Client: What is the target, and where is the site?

Consultant: It is S-adenosylmethionine decarboxylase from Actinoplanes, possibly one domain of it. The site spans a strand near its C-terminus, a helix with acidic residues, and nearby loops. All structures and outcomes here are predictions, with no measured affinities behind them.

Client: The target reads: MTRRGHQPSDGEFIFGLELVMDIDGCAPDVISDPGALRRYIAGLVEHIKMKPFGETWLHHFGHASAVAAGFTAFQAIETSSIIVHVSEGLDRVHINVFSCMPFDTGLAMDYSETFFGGSDTTFSILAR

The starting 79-residue minibinder reads: MSRRRRRRRVRAITFRRSRSGEITPLPNEANPDIEAVIITKDGYTIVDNGDYLWIVDKRGRLVKIYDLDRRRPVWRFRQ

The predicted pose of the binder on its target:
């Protein structure tokens, strides 16, 4: 069965989507808690119906700049990846969700804002 | 006169979503040329960036990307 978008000569081909979420007003006790961040990622993967591949990579980077200090997390999923960057100094989280399989960007937005308690979020959707 | 340079197509949309669910496209980040914004009775936000129509529902779910030059969908969410 021929997949949709299999005809590159007809025009531009979209391989996948990337959702970028920049969440302000995050709860400080959540973004500084590595257990919470692991639960966030596991829940996101479940909510957007993806399958994790391997363990979550998660480390804290203690920079000289308070705005740059925070956890970084990476989760491979079978269809691509999830990346989370925390800025403890700004109470802000930067999230990238990339997948070649369609996913519900609205559900990802709702889950993420609710989890972090965000109050002001900018979303970008990129066709790649 | 030299041949006309083709403008790079914009393959992104950026927006804020209020706590009440209202979607506001942002023309000054990834969408420098927003031609039109239409909000339907069903709560869909349709953003025309000159190259594509981006169709987003009231929860922020991207439903469809329609190529204006080729007059066809190039991406859609299925279930």
């Amino acid at each position: 069965m021929t997949r949709r978008g299999h005809q590159p000569s007809d025009g531009e081909f979209i391989f996948g989507l990337e959702l970028v979420m920049d969440i302000d007003g995050c709860a400080p006790d959540v973004i500084s808690d590595p257990g919470a961040l692991r639960r966030y990622i596991a829940g996101l993967v479940e909510h957007i119906k993806m399958k994790p591949f391997g363990e979550t990579w998660l480390h804290h980077f203690g920079h000289a700049s308070a705005v740059a200090a925070g956890f970084t997390a990476f989760q491979a999923i079978e269809t691509s990846s999830i990346i989370v960057h925390v800025s403890e100094g700004l109470d802000r989280v930067h999230i990238n969700v990339f997948s070649c399989m369609p996913f519900d960007t609205g559900l990802a937005m709702d889950y993420s804002e609710t989890f972090f308690g965000g109050s002001d979020t900018t979303f970008s959707i990129l066709a790649r | 006169m030299s041949r006309r340079r083709r403008r790079r197509r914009v393959r992104a949309i950026t927006f804020r979503r209020s706590r009440s669910g209202e979607i506001t496209p942002l023309p000054n980040e990834a969408n420098p040329d927003i031609e039109a914004v239409i909000i339907t009775k069903d709560g869909y936000t349709i953003v025309d960036n000159g190259d594509y129509l981006w169709i987003v529902d009231k929860r922020g779910r991207l439903v469809k990307i329609y190529d204006l030059d080729r007059r066809r969908p190039v991406w859609r969410f299925r279930q």

My first variant edits the binder with R16N and V74Y. R16 forms a salt bridge with target D120, and V74 rests against target I14. What happens?

Consultant: Predicted binding is reduced. N16 only grazes the target, Y74 lies against target A127, and the pose shifts. Losing the charge pair may contribute.

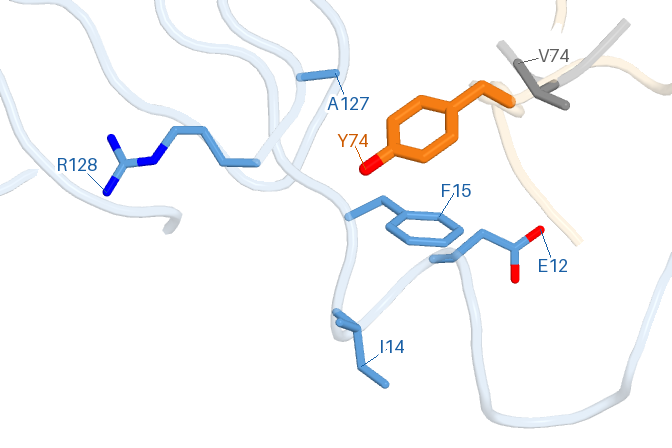
V74Y near target I14 and A127, with the old side chain gray, the new one orange and target residues blue. Each close-up shows one of several predicted models, with close polar atoms joined by dashes; the text counts only contacts that most of the models share.

Client: What about F15H with R78L? Binder F15 lies against target M109, F123 and I125, while R78 has no stable contact.

Consultant: The pair is predicted to be deleterious. H15 keeps the backbone hydrogen bond and packing with target F123 only, and L78 stays unengaged. Histidine is probably too polar for this patch.

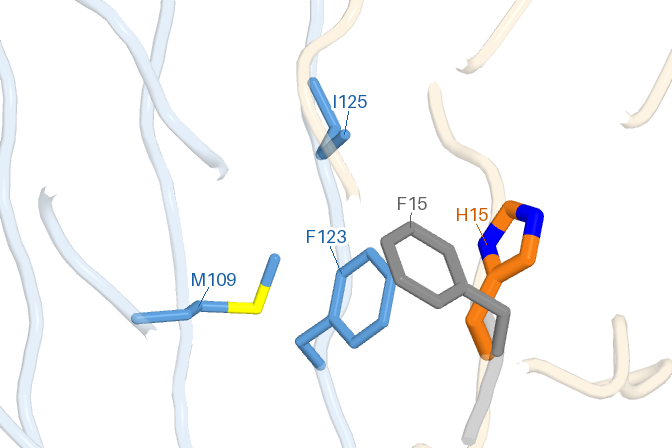
F15H beside target M109, F123 and I125.

Client: And R61K with F77Y? Both binder residues touch target D104, and F77 also meets target F103.

Consultant: Predicted binding is improved, making this the current lead. K61 still touches target D104, while Y77 adds target P102 to its contacts. Broader coverage of that loop may help, though neither edit is isolated.

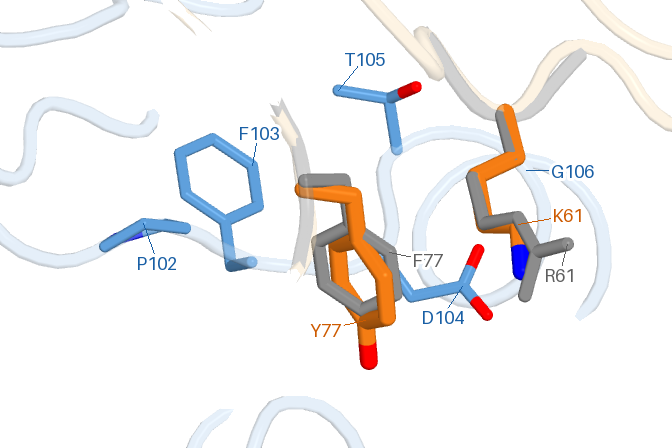
F77Y and R61K by target P102, F103 and D104.

Client: On that lead, suppose R16N joins L62I. Binder R16 pairs with target D120; L62 touches target L17 and I125, its backbone bonding to target T105.

Consultant: That is predicted to be deleterious. I62 keeps those contacts and adds packing on target T105, but N16 again forfeits the salt bridge, the likelier cost.

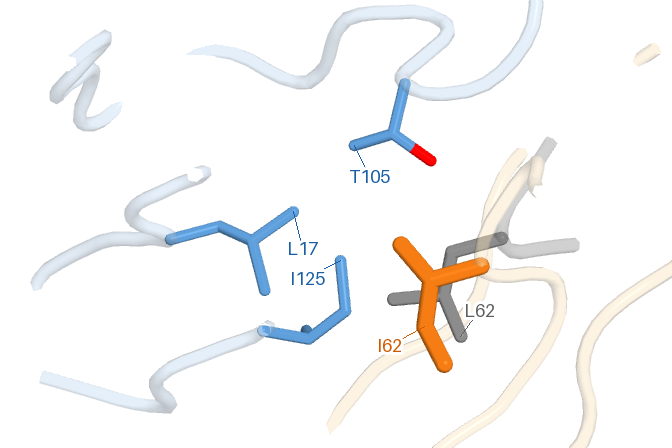
L62I among target L17, T105 and I125.

Client: How about R17E and R76E? Binder R17 lies across target M109 and F123 and bridges to target D110 and E113. R76 just brushes target P102.

Consultant: Predicted binding is sharply reduced. E76 remains peripheral, but E17 puts a negative charge beside both helix acids, probably turning attraction into repulsion.

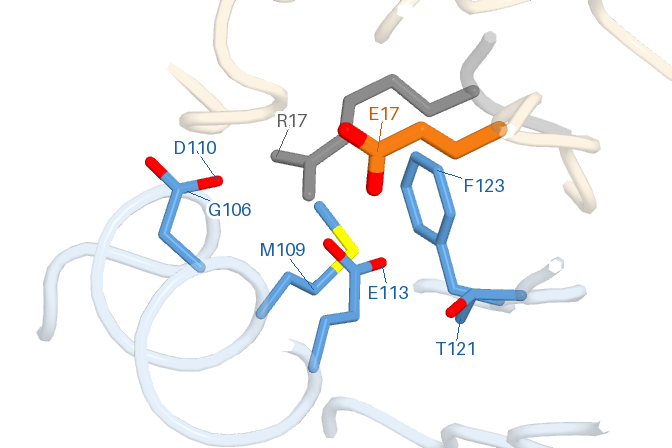
R17E facing target D110 and E113.

Client: Take R11K and F15W. Binder R11 pairs with target E12 and hydrogen-bonds to the backbone of target F13 and A127; F15 covers the hydrophobic patch.

Consultant: These are predicted to be strongly deleterious. K11 loses those bonds, and W15 touches target F123 and I125 but not M109. Lysine may lack arginine's hydrogen-bonding reach, and tryptophan may fit poorly.

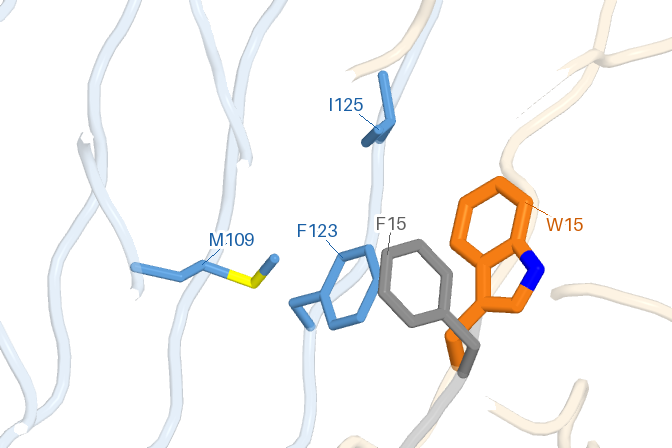
F15W against target M109, F123 and I125.

Client: What of K61R with W75Y? Binder K61 touches target D104, and W75 spans target I14, L17 and P102.

Consultant: Predicted binding is reduced. R61 gains a salt bridge to target D104, yet Y75 no longer reaches target I14. The smaller ring may cover this nonpolar surface less well.

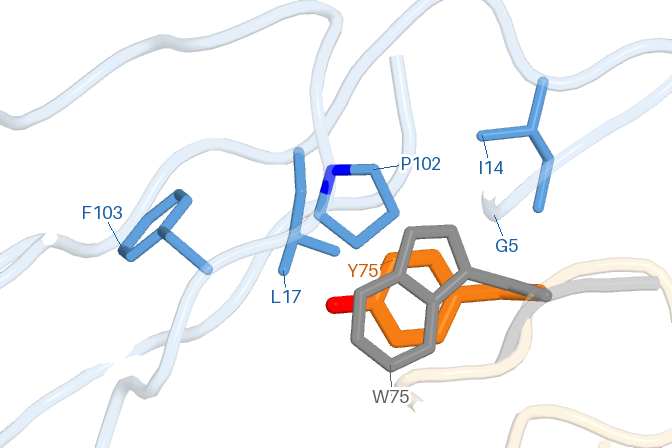
W75Y near target I14, L17 and P102.

Client: And R9Y plus R17I? Binder R9 now only skims target E12, while R17 engages both helix acids.

Consultant: This variant is predicted to be markedly deleterious. Y9 finds no lasting partner. I17 preserves packing on target M109 and F123 without the salt bridges, suggesting that the charge matters.

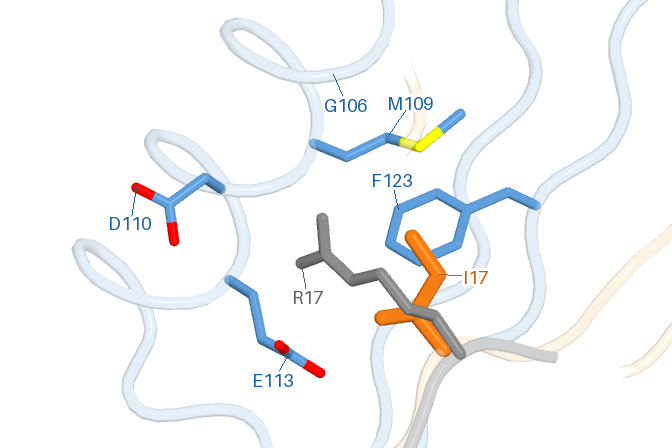
R17I by target M109, D110, E113 and F123.

Client: Consider Y52F and K61Y. Binder Y52 hydrogen-bonds to target E12, and K61 sits against target D104.

Consultant: Predicted binding is greatly reduced. F52 has no hydroxyl to make that bond, and Y61 moves onto target G106. A neutral ring may suit the acidic neighborhood less than lysine does.

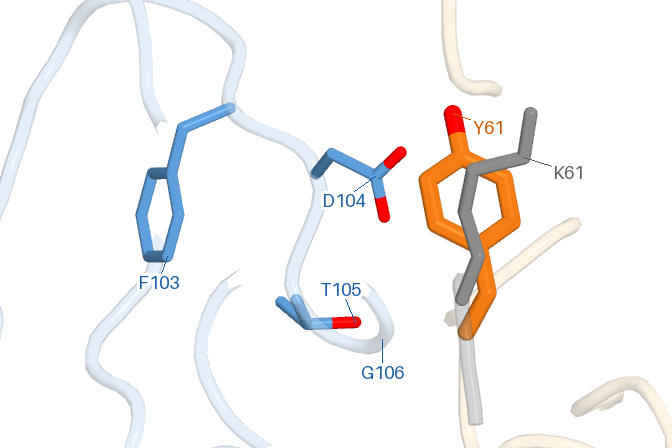
K61Y near target D104 and G106.

Client: What if R9D accompanies K61R? Binder R9 is marginally in touch with target E12, and K61 with its usual partner, target D104, is more firmly placed.

Consultant: The combination is predicted to be strongly deleterious. R61 still touches target D104, D9 grazes target G11, and binder R11 loses its bonds to target A127. An acid near target D10 and E12 may unsettle this end.

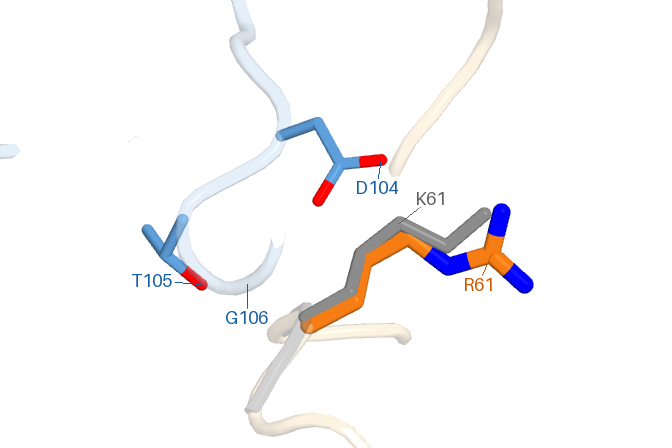
K61R beside target D104, T105 and G106.

Client: How do F15L and R17F fare? Both binder residues contact target M109 and F123; F15 also reaches target I125, and R17 the helix acids.

Consultant: Predicted binding is reduced. L15 retains only target F123. F17 packs broadly, including against target T121 and E113, but that apparently cannot offset the lost salt bridges and smaller residue 15.

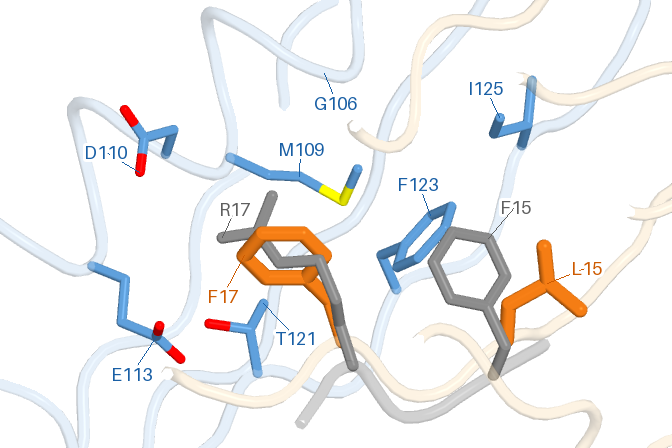
R17F and F15L near target M109, E113 and F123.

Client: And F15W with L26I? Binder F15 occupies the hydrophobic patch, whereas L26 hardly meets target T122.

Consultant: They are predicted to be highly deleterious. I26 stays marginal, W15 again misses target M109, and binder R17 slips off target F123. The bulkier ring may disturb its neighbor.

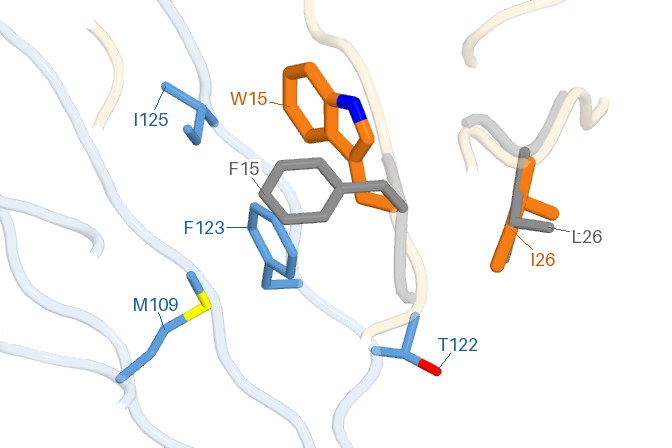
F15W and L26I by target M109, T122, F123 and I125.

Client: What about F15D and D67L? Binder F15 has its three nonpolar partners, and D67 only brushes target E12.

Consultant: Predicted binding is severely reduced. No reliable bound arrangement emerges, so new contacts cannot be read. Burying a charge against hydrophobic side chains is a plausible cause.

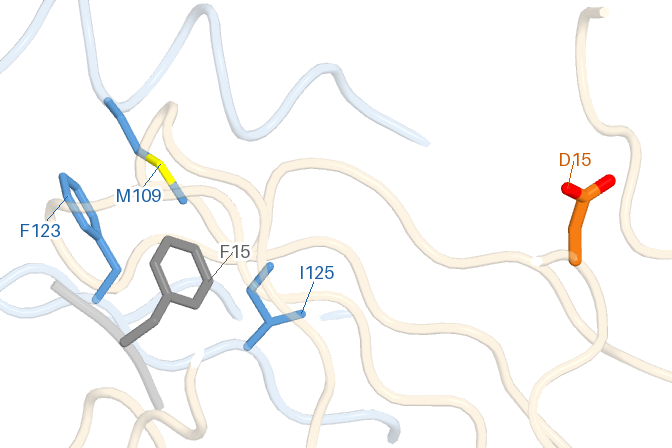
F15D, laid onto the earlier design's pose, near target M109, F123 and I125.

Client: Suppose we make W54K and I65L. Binder W54 skims target I125 and A127, and I65 rests on target I14.

Consultant: That is predicted to be strongly deleterious, and the model cannot place the binder with confidence. Both positions lie in binder strands, so losing the large aromatic might disrupt the fold as well as the interface.

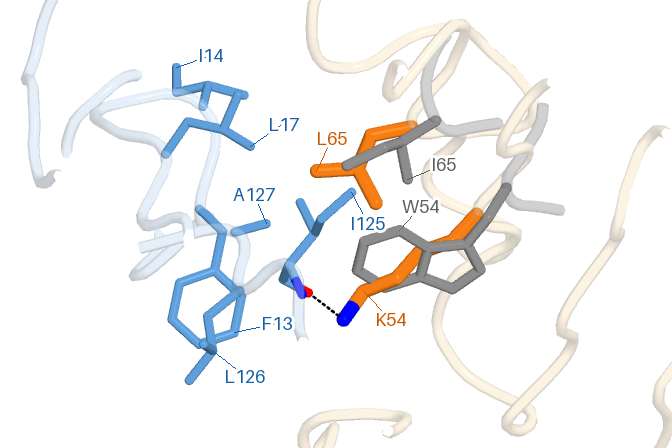
I65L and W54K near target I14, I125 and A127.

Client: And T14A with D67E? Binder T14 hydrogen-bonds to target S124; D67 sits at the fringe of target E12.

Consultant: Predicted binding is much reduced. A14 cannot make the side-chain bond, and the longer E67 brings like charge close to target E12. Either could be responsible.

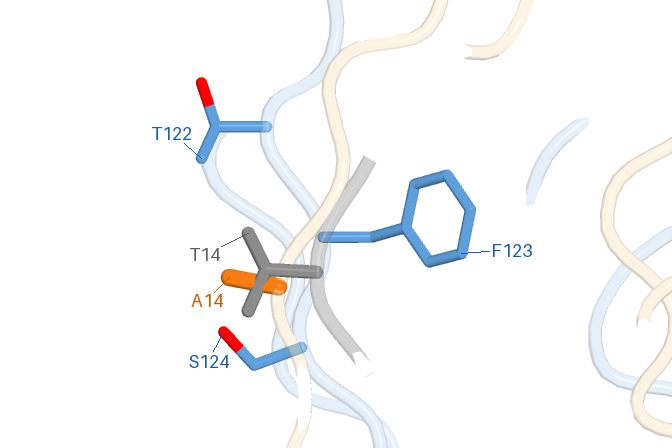
T14A opposite target S124.

Client: How about T14W and F15V, replacing the binder's partners for target S124 and the hydrophobic patch?

Consultant: The pair is predicted to be markedly deleterious. W14 leans on target S124 without a hydrogen bond, and V15 touches only target F123. The strand probably prefers a small polar residue followed by a larger nonpolar one.

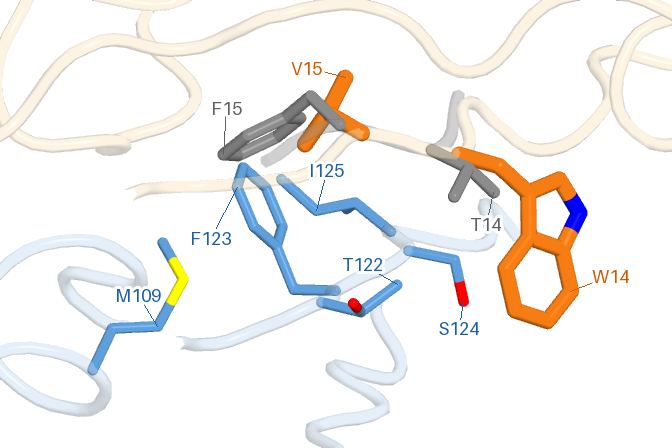
F15V and T14W along target F123, S124 and I125.

Client: What of G60N with D67I? The backbone of binder G60 bonds to target T105, and D67 scarcely contacts target E12.

Consultant: Predicted binding is drastically reduced, with no trustworthy pose. Glycine may allow a close approach to the helix that asparagine cannot, though D67I could also contribute.

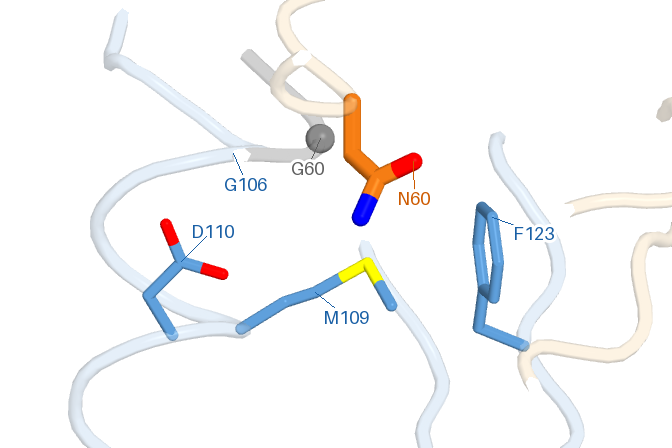
G60N near target G106, M109 and D110.

Client: And Y52F with L62A? Binder Y52 bonds to target E12, while L62 touches target L17 and I125 and bonds to target T105.

Consultant: These are predicted to be beneficial, and the variant becomes the current lead. F52 loses its bond; A62 keeps target T105 and I125. Binder R17 and R19 gain backbone bonds to target T121 and S119, while F15 loses target M109 and I125. Alanine may let the binder settle differently, but those gains also appear in poorer variants, so contacts do not fully explain this.

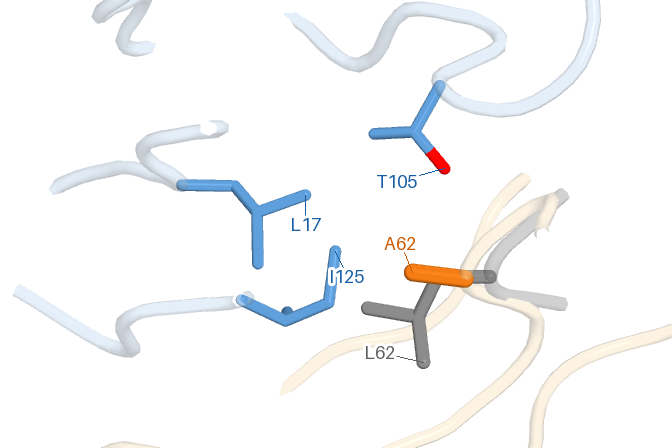
L62A among target L17, T105 and I125.

Client: From there, what about R11Q and R16H? Binder R11 now has a backbone bond to target A127, and R16 still pairs with target D120.

Consultant: Predicted binding is reduced. Q11 keeps the backbone bond, and H16 trades the salt bridge for a hydrogen bond and packing, probably a weaker arrangement. Binder R19 also loses its backbone bond to target S119.

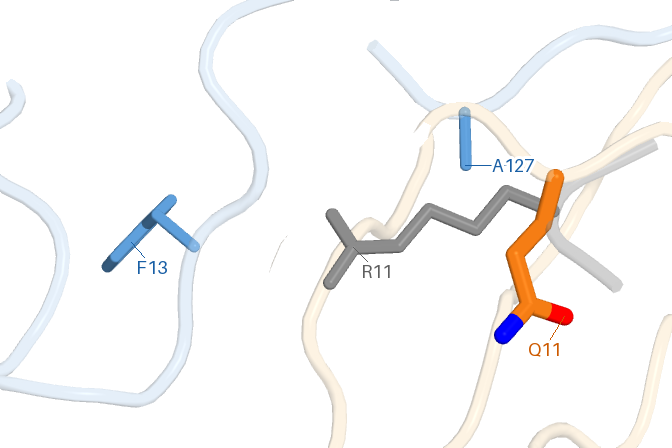
R11Q near target F13 and A127.

Client: Which design is best overall?

Consultant: The one carrying Y52F, R61K, L62A and F77Y. Its predicted binding is greatly improved over the start, and its modelled interface is confident.

Its sequence is: MSRRRRRRRVRAITFRRSRSGEITPLPNEANPDIEAVIITKDGYTIVDNGDFLWIVDKRGKAVKIYDLDRRRPVWRYRQ

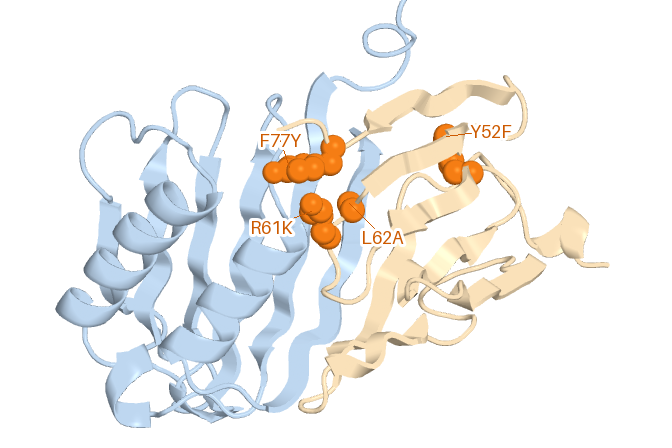
The final complex, target pale blue and binder pale orange, with side chains that differ from the start as orange spheres.

Client: So what does this target want from a binder?

Consultant: The predictions favor a binder strand, extended by its flanking loops, that pairs with the target backbone from S119 to A127. Along it, they favor threonine at 14 for target S124, phenylalanine at 15 for target F123, and arginines at 16 for target D120 and at 17 for target D110 and E113.

Elsewhere on the binder, they favor G60 and a small A62 by target T105, K61 by target D104, W54 on target I125, and the aromatics W75 and Y77 around target P102. The hydroxyl at binder 52 appears dispensable.

Because edits come in pairs, individual assignments remain inferences. Still, the predictions argue against replacing binder F15, removing the positive charges at 16 and 17, enlarging G60, or placing acids near the target's own.